Scientist: The target is bacterial 3-deoxy-D-manno-octulosonate 8-phosphate phosphatase: MVAKQLSAEHLISVAFVVFDFDGVFTDNRVLVGEDGRESVFCSRADGLGLEQLPRVGIGCLVLSTETNPVVSARAAKLRLECVQGLGDTKWEALNGILGERRLDPATVAYVGNDINDLDCLRNVGVPICVADAYPEVLATARYTTERPGGRGAVREVCDLIVKANEPSG

The starting minibinder is: MSLEEKAKKLAEEIAEEYRAEGYKVEKPTFEKRKDKNGNPYVSYVFFAEKDDEELLVTRNFYESEVEQ

Computed backbone of the complex, before any changes:
Amino acid sequence: MVAKQLSAEHLISVAFVVFDFDGVFTDNRVLVGEDGRESVFCSRADGLGLEQLPRVGIGCLVLSTETNPVVSARAAKLRLECVQGLGDTKWEALNGILGERRLDPATVAYVGNDINDLDCLRNVGVPICVADAYPEVLATARYTTERPGGRGAVREVCDLIVKANEPSG
Amino acid sequence: MSLEEKAKKLAEEIAEEYRAEGYKVEKPTFEKRKDKNGNPYVSYVFFAEKDDEELLVTRNFYESEVEQ
């Protein structure tokens, strides 16, 4: 299936951005050392993009089913709100958060990569996936990034939304 | 030495390995956690940056590792 494009109207409608972590901030690979340490690569480019969202009045959070402290540590370093350890019901968690904040799902962009993102993608106004997302996700999202997870996809989404929402002149 | 103190010392030693390899490393942090069976453990996390790479490094310590 060919990836769909986002219009300026979709980008302008965004009030809140939700990112999955694994496969979006990372490339889904974990380096495991003999002493039991684990490490993951993230893109240094993402931080600058994420810093710009609040400057155009747009909030974001990281939503993960993983309990791995890497997720919360990365979010904290980037000064992002993080909700993790959800089990298998990401949409129920997200919908609850949106209700508490009185955010209309129609104004939410969600960025995912795998089948556990599908319910979120089906219920938000701006469903986005990364270039290397799984086939079912590619078929569901409205926009597929040019950059893969962990290699600039987050920055790309931020830049698109910020550019569309910057005041002219 | 408590689990937290041992984890902190090890995390600083590991951070120095990365600094010796040319990474810029921030001070490690740790979190107290429990596994599915309720067993306590401590995770440490730090960031190592070099060129255009950023690594997030973690290691978990259980109580059994501290008692000796």
């Amino acid at each position: 299936m060919v990836a769909k494009q986002l219009s300026a109207e979709h980008l302008i409608s965004v009030a809140f951005v939700v990112f999955d972590f694994d496969g979006v901030f990372t490339d889904n690979r974990v380096l495991v050392g003999e002493d039991g340490r684990e490490s993951v690569f993230c893109s240094r480019a993402d931080g600058l993009g994420l810093e710009q969202l609040p400057r155009v009045g747009i909030g974001c959070l990281v939503l993960s089913t993983e309990t791995n402290p890497v997720v919360s540590a990365r979010a904290a370093k980037l000064r992002l709100e993080c909700v993790q350890g959800l089990g298998d019901t990401k949409w129920e968690a997200l919908n609850g958060i949106l209700g508490e904040r009185r955010l209309d799902p129609a104004t939410v962009a969600y960025v995912g990569n795998d089948i556990n993102d599908l319910d979120c993608l089906r219920n938000v106004g701006v469903p986005i996936c990364v270039a290397d997302a799984y086939p079912e996700v590619l078929a569901t999202a409205r926009y597929t990034t040019e950059r893969p997870g962990g290699r600039g996809a987050v920055r790309e989404v931020c830049d698109l939304i910020v550019k569309a929402n910057e005041p002219s002149g | 030495m408590s689990l937290e103190e041992k984890a902190k010392k090890l995390a600083e030693e590991i951070a120095e390995e990365y600094r010796a390899e040319g990474y810029k490393v921030e001070k490690p942090t740790f979190e107290k956690r429990k596994d599915k069976n309720g067993n306590p453990y401590v995770s440490y996390v730090f960031f190592a940056e070099k060129d255009d790479e950023e690594l997030l490094v973690t290691r978990n310590f259980y109580e059994s590792e501290v008692e000796q």

Colleague: All structures and outcomes here are computed predictions, with no confirmation by experiment.

Scientist: What does E17Q+F47E+E53K do? Binder E17 forms a salt bridge with target R37, F47 rests on target A73, R74 and K77, and E53 lies against target F41.

Colleague: Predicted affinity falls sharply, and the binder cannot be placed reliably. Removing a salt bridge and putting a charge into a packed position may both cost something, but the edits cannot be separated.

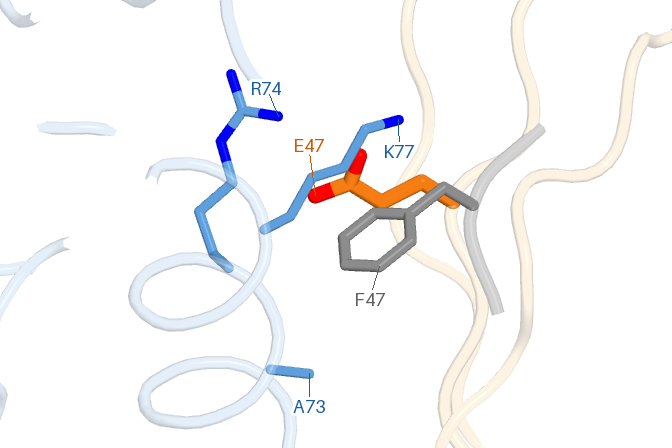
F47E is laid onto the starting pose, with the old side chain gray, the new one orange, and target A73, R74 and K77 blue. Throughout, dashed lines are the polar contacts of just the one model drawn; only those that persist from model to model count as bonds in the text.

Scientist: How about E31Q+F47Y? Binder E31 only grazes target P69 and S72, while F47 covers that same helical patch.

Colleague: Predicted binding is about unchanged, so the start remains the current lead. Q31 grazes the same residues. Y47 hydrogen-bonds to target R74 but leaves A73, perhaps an even trade.

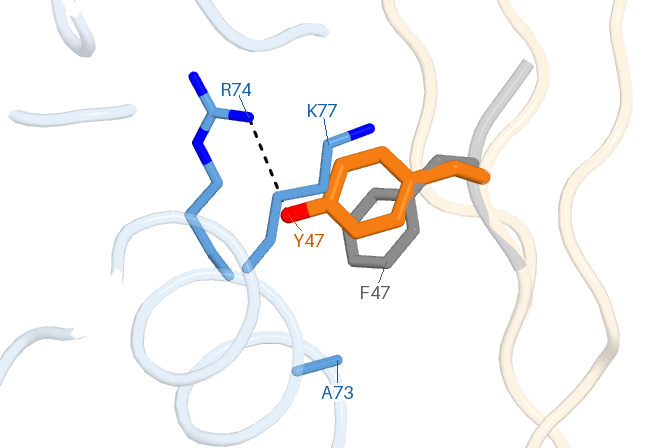
F47Y is shown beside target A73, R74 and K77.

Scientist: And I14Q+R33I+E54Q? Binder I14 touches target R37, R33 hydrogen-bonds to the backbone of target T67, and E54 forms salt bridges with target R74 and K77.

Colleague: This variant is expected to be a weaker binder. Q14 gains a hydrogen bond to target D35, but I33 loses the T67 bond. Q54 keeps its backbone pairing with target C42 and loses both salt bridges. Those losses plausibly outweigh the gain.

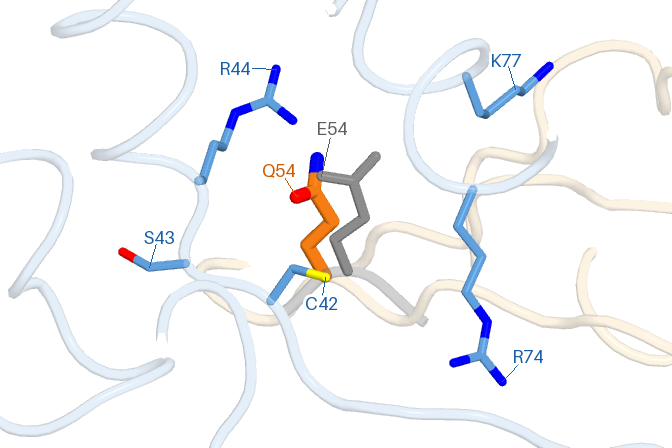
E54Q appears with target C42, R44, R74 and K77.

Scientist: What about V45W+L55Y+T58Y? Binder V45 sits on target P69 and A73, L55 on target F41, and T58 on target E38 and V70.

Colleague: It is predicted to bind worse, with no dependable arrangement of the complex. Three larger aromatic side chains may crowd the interface, though that is a guess.

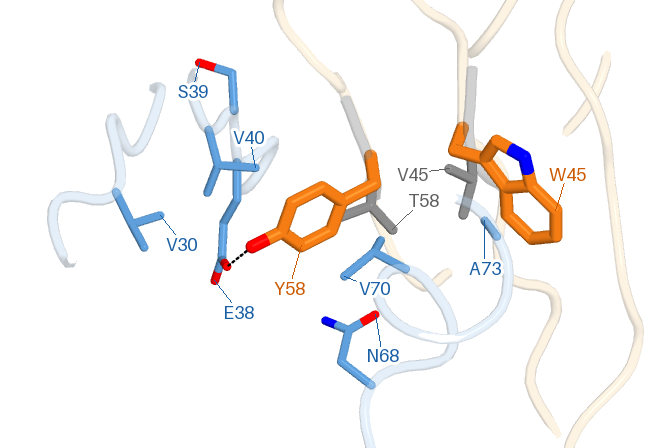
T58Y and V45W are drawn near target E38, V40, V70 and A73.

Scientist: What happens with I14W+V45A+E49Y? Binder I14 meets target R37, V45 meets target P69 and A73, and E49 pairs with the charges of target R44 and K77.

Colleague: Predicted affinity falls, and the new contacts are uncertain. Tyrosine cannot replace the salt bridges of E49, but altered packing at the other two positions could matter as much.

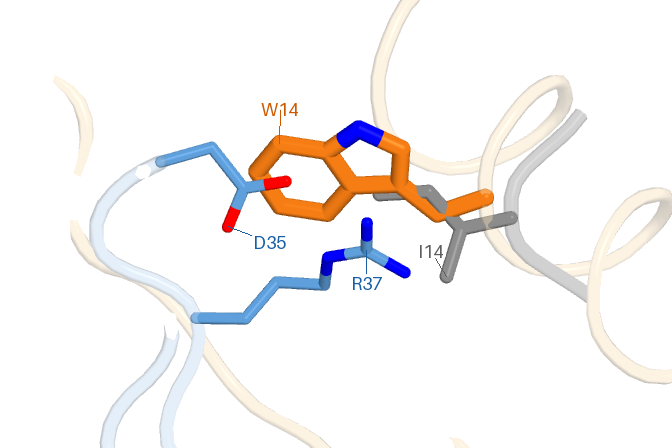
I14W is shown next to target D35 and R37.

Scientist: And S43D+L56I? Binder S43 touches target P69, while L56 pairs with the backbone of target V40 and nestles among target C42, V70 and R74.

Colleague: Predicted affinity holds about level, and neither edit is kept. D43 still touches P69, and I56 retains leucine's contacts, suggesting that this site accepts a similar aliphatic side chain. Binder R33 loses its hold on target T67 and P69.

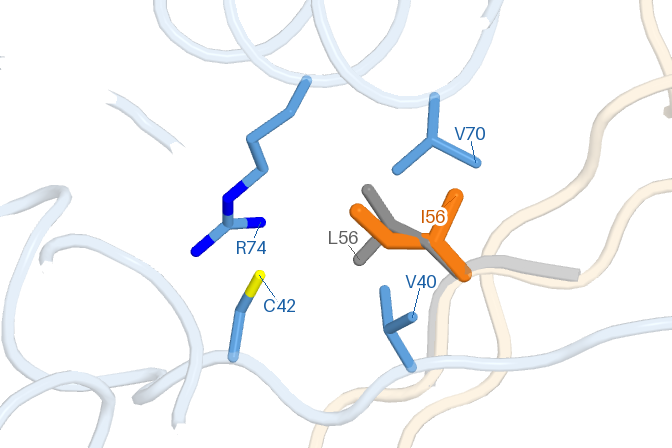
L56I sits among target V40, C42, V70 and R74.

Scientist: What does Y23W+F47I do? Binder Y23, in a loop, has no consistent target contact, and F47 lies across target A73, R74 and K77.

Colleague: It is predicted to bind better and becomes the current lead. W23 brushes target F41, and I47 touches only target K77. Elsewhere, binder Y18 gains a hydrogen bond to target R37, and binder D52 pairs with the backbone of target R44, though E49 loses its bridge to R44. The smaller residue at 47 may let the binder settle differently, but neither edit is tested alone.

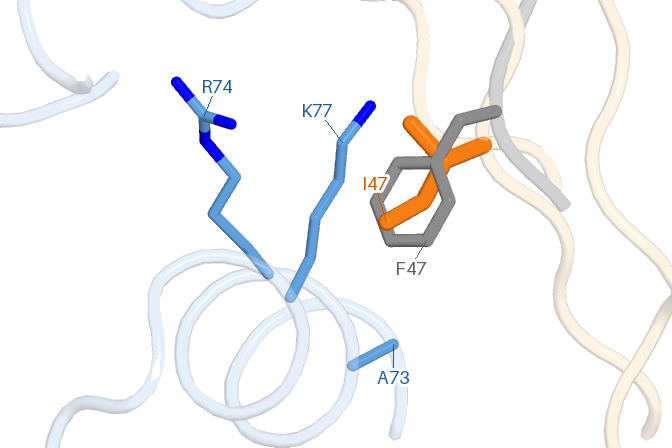
F47I is drawn against target A73, R74 and K77.

Scientist: From there, what about W23Y+F46L+I47F? Binder W23 brushes target F41, F46 has no regular partner on the target, and I47 meets target K77.

Colleague: That is expected to hurt. Y23 and L46 make no lasting contact, F47 touches target A73 and K77, and binder E54 loses packing against target R44 and R74. Undoing the previous edits probably explains it, although F46L could contribute.

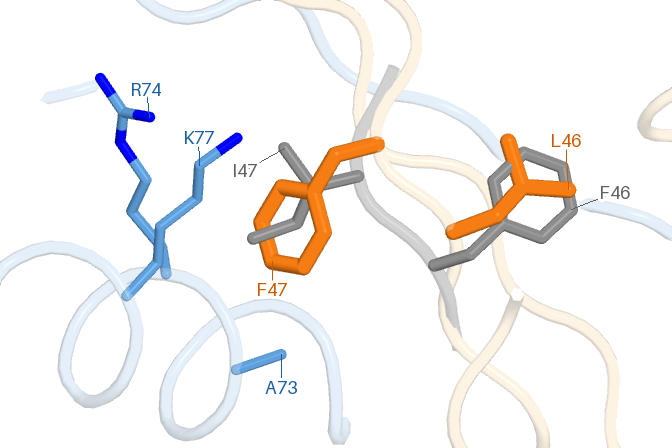
I47F and F46L appear with target A73, R74 and K77.

Scientist: And E26N+E49R+E53D? Binder E26 and E49 both form salt bridges with target K77, and E53 leans on target F41.

Colleague: Predicted affinity falls. D53 keeps its contact, but N26 disengages, and R49 puts positive charge near target R44 and K77. Trading attraction for repulsion at this basic patch is a likely cause.

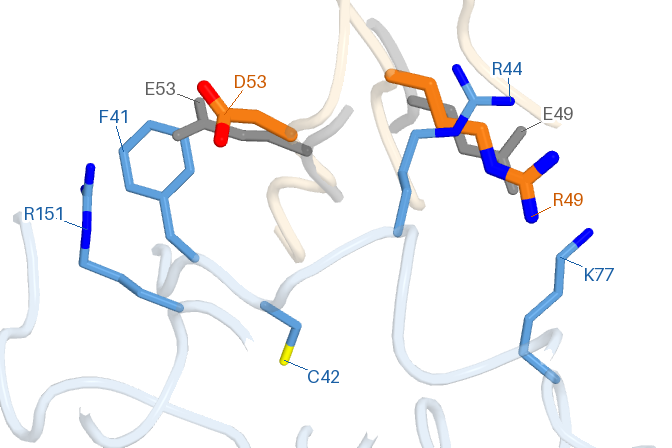
E53D and E49R are shown near target F41, R44 and K77.

Scientist: How does E49D+E53V+R59E fare? Binder E49 pairs with target K77 and E53 touches target F41. R59 lies along target D35, G36 and R37, hydrogen-bonding to the D35 backbone.

Colleague: It is expected to be a much weaker binder, and its position on the target is unresolved. E59 might repel target D35, and the shorter D49 might not reach K77.

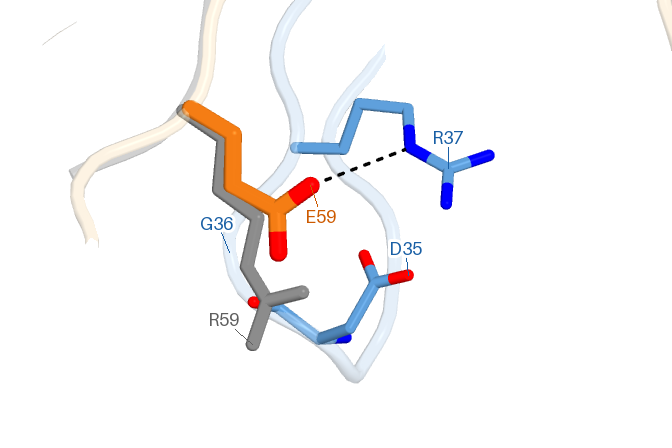
R59E is drawn beside target D35, G36 and R37.

Scientist: What about E49K+D51L+L56F? Binder E49 bridges to target K77, the backbone of D51 bonds to target R44, and L56 nestles among target F21, V40, C42, V70 and R74.

Colleague: Predicted affinity falls steeply, leaving no trustworthy picture of the contacts. Lysine probably suits the basic patch poorly, and phenylalanine may be too bulky for leucine's pocket.

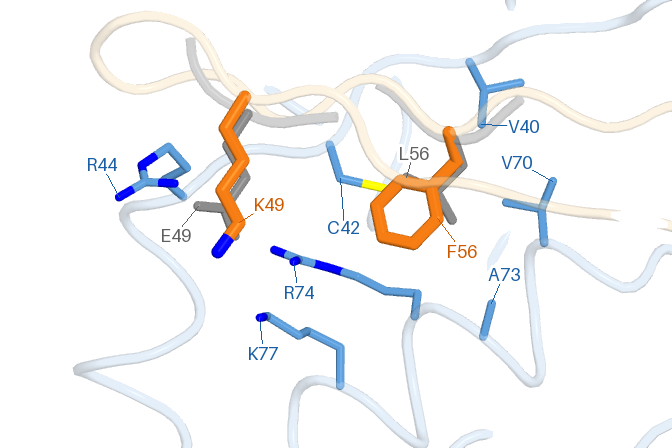
L56F and E49K appear with target V40, C42, R44, V70, R74 and K77.

Scientist: And W23Y+F46L+T58K? Binder W23 skims target F41, F46 makes no sustained contact, and T58 pairs with the backbone of target E38 while touching target V70.

Colleague: Predicted binding stays about the same, so the current lead stands. Y23 and L46 remain off the interface, while K58 keeps the backbone pairing, adds a salt bridge to E38 and touches target P69. W23Y+F46L is tolerated here, hinting that I47F drove the earlier decline, unless K58 offsets a loss.

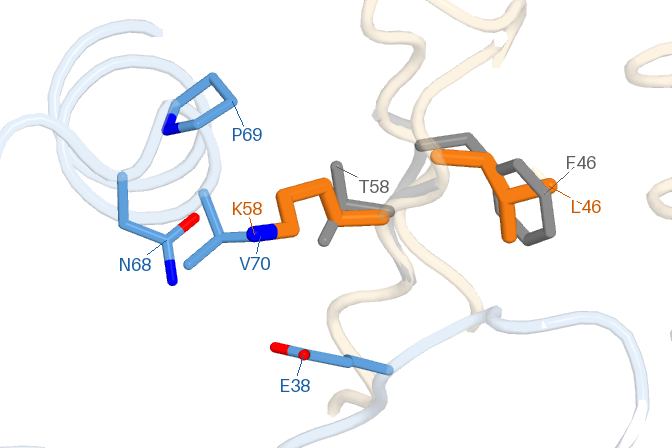
T58K and F46L are shown with target E38, N68, P69 and V70.

Scientist: What does R33T+R59Y do? These binder arginines hydrogen-bond to the target backbone at T67 and D35, respectively.

Colleague: The variant is predicted to bind worse. T33 lets go of the target, while Y59 preserves arginine's contacts. The T67 bond also disappears in S43D+L56I without evident cost, so losing positive charge near target D35 may matter, but the contacts leave this open.

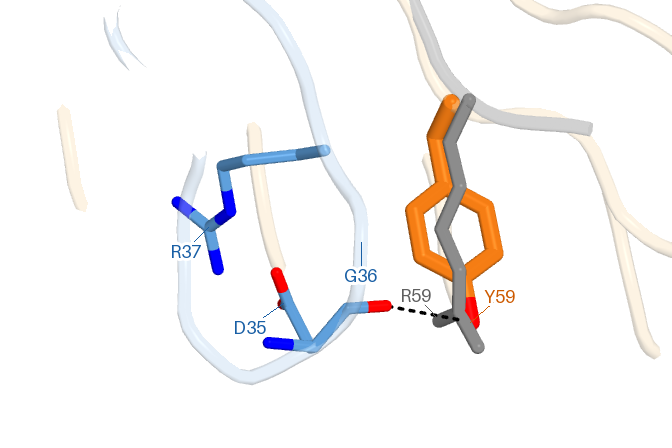
R59Y lies alongside target D35, G36 and R37.

Scientist: How about D51G+T58R+N60D? Binder D51 bonds through its backbone to target R44, T58 meets target E38 and V70, and N60 has no persistent contact.

Colleague: Predicted affinity rises, making this the current lead. G51 and R58 keep the backbone bonds, and R58 also hydrogen-bonds to target N68 and touches target P69. D60 stays unengaged, while binder E49 regains its bridge to R44. Arginine's reach or glycine's flexibility in the loop could be responsible.

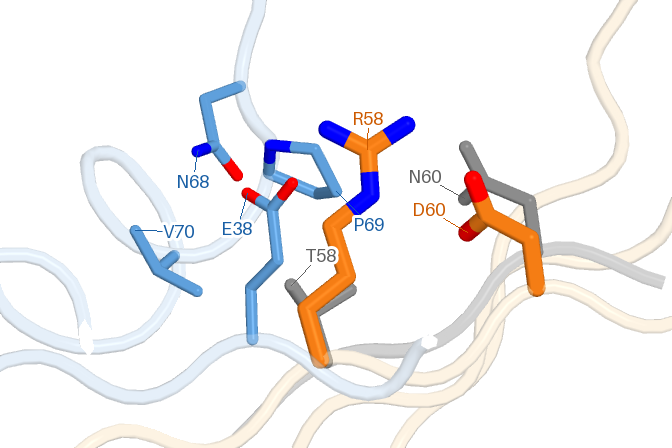
T58R and N60D are drawn with target E38, N68, P69 and V70.

Scientist: And Y18T+D52S+L56H? Binder Y18 hydrogen-bonds to target R37, D52 pairs with the backbone of target R44, and L56 occupies the pocket reaching target F21.

Colleague: That is expected to hurt greatly. T18 loses R37, S52 keeps its pairing, and H56 stays in the pocket but no longer touches F21. Binder R59 also loses a salt bridge with target D35. A polar ring in a largely nonpolar site and the missing tyrosine bond are both plausible causes.

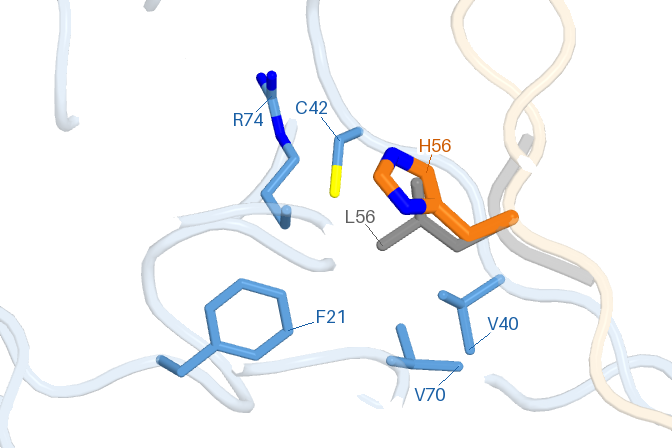
L56H is shown among target F21, V40, C42, V70 and R74.

Scientist: What about K9E+S43V? Binder K9, in the helix, has no stable target contact, and S43 now only skims target P69.

Colleague: It is expected to be a stronger binder and becomes the current lead. V43 sits against P69, and binder I47 gains contact with target A73. Valine probably suits proline's nonpolar ring, though E9, still off the interface, could help indirectly.

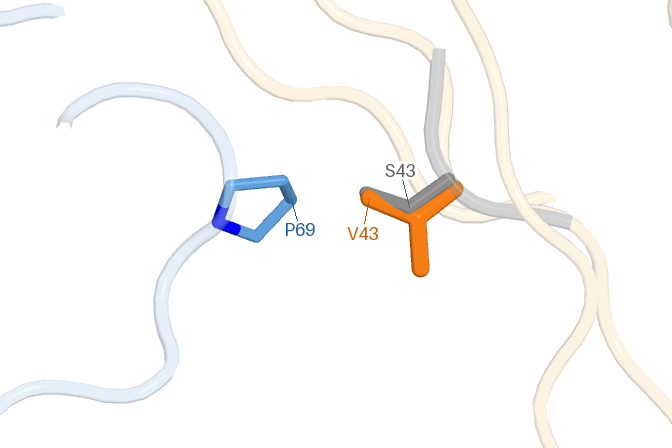
S43V is drawn next to target P69.

Scientist: Which design is best overall?

Colleague: The one carrying K9E+Y23W+S43V+F47I+D51G+T58R+N60D, which has a confidently modelled interface and is predicted to bind far better than the start: MSLEEKAKELAEEIAEEYRAEGWKVEKPTFEKRKDKNGNPYVVYVFIAEKGDEELLVRRDFYESEVEQ

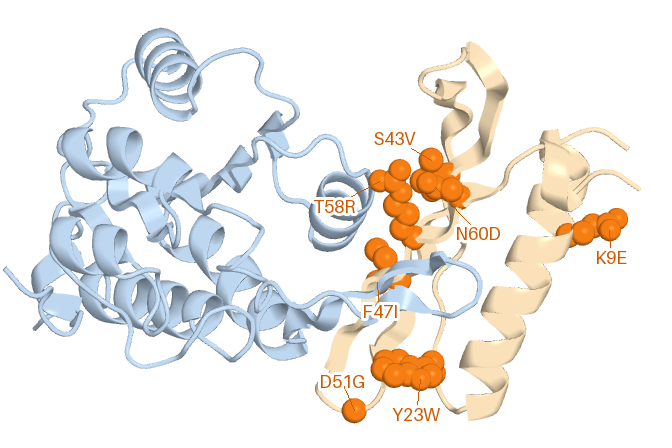
The final complex shows the target in pale blue and the binder in pale orange, with side chains that differ from the start as orange spheres.

Scientist: So what does this target want from a binder?

Colleague: The predictions favor a strand whose positions 54, 56 and 58 pair with the backbone of target C42, V40 and E38. Position 56 suits leucine or isoleucine. Compact nonpolar side chains, as in binder V43, V45 and I47, cover the target helix from P69 to K77.

They also favor glutamates at binder 49 and 54, facing target R44, R74 and K77, and arginines at 58 and 59, reaching target N68 and D35. Binder I14, E17 and Y18 hold target R37.

The variants predicted to bind worse suggest avoiding positive charge at binder 49, negative charge at 47 or 59, loss of the acid at 54, rings at 56, and several bulky aromatics added together along the strands. Every variant combines edits, so each of these preferences remains an inference.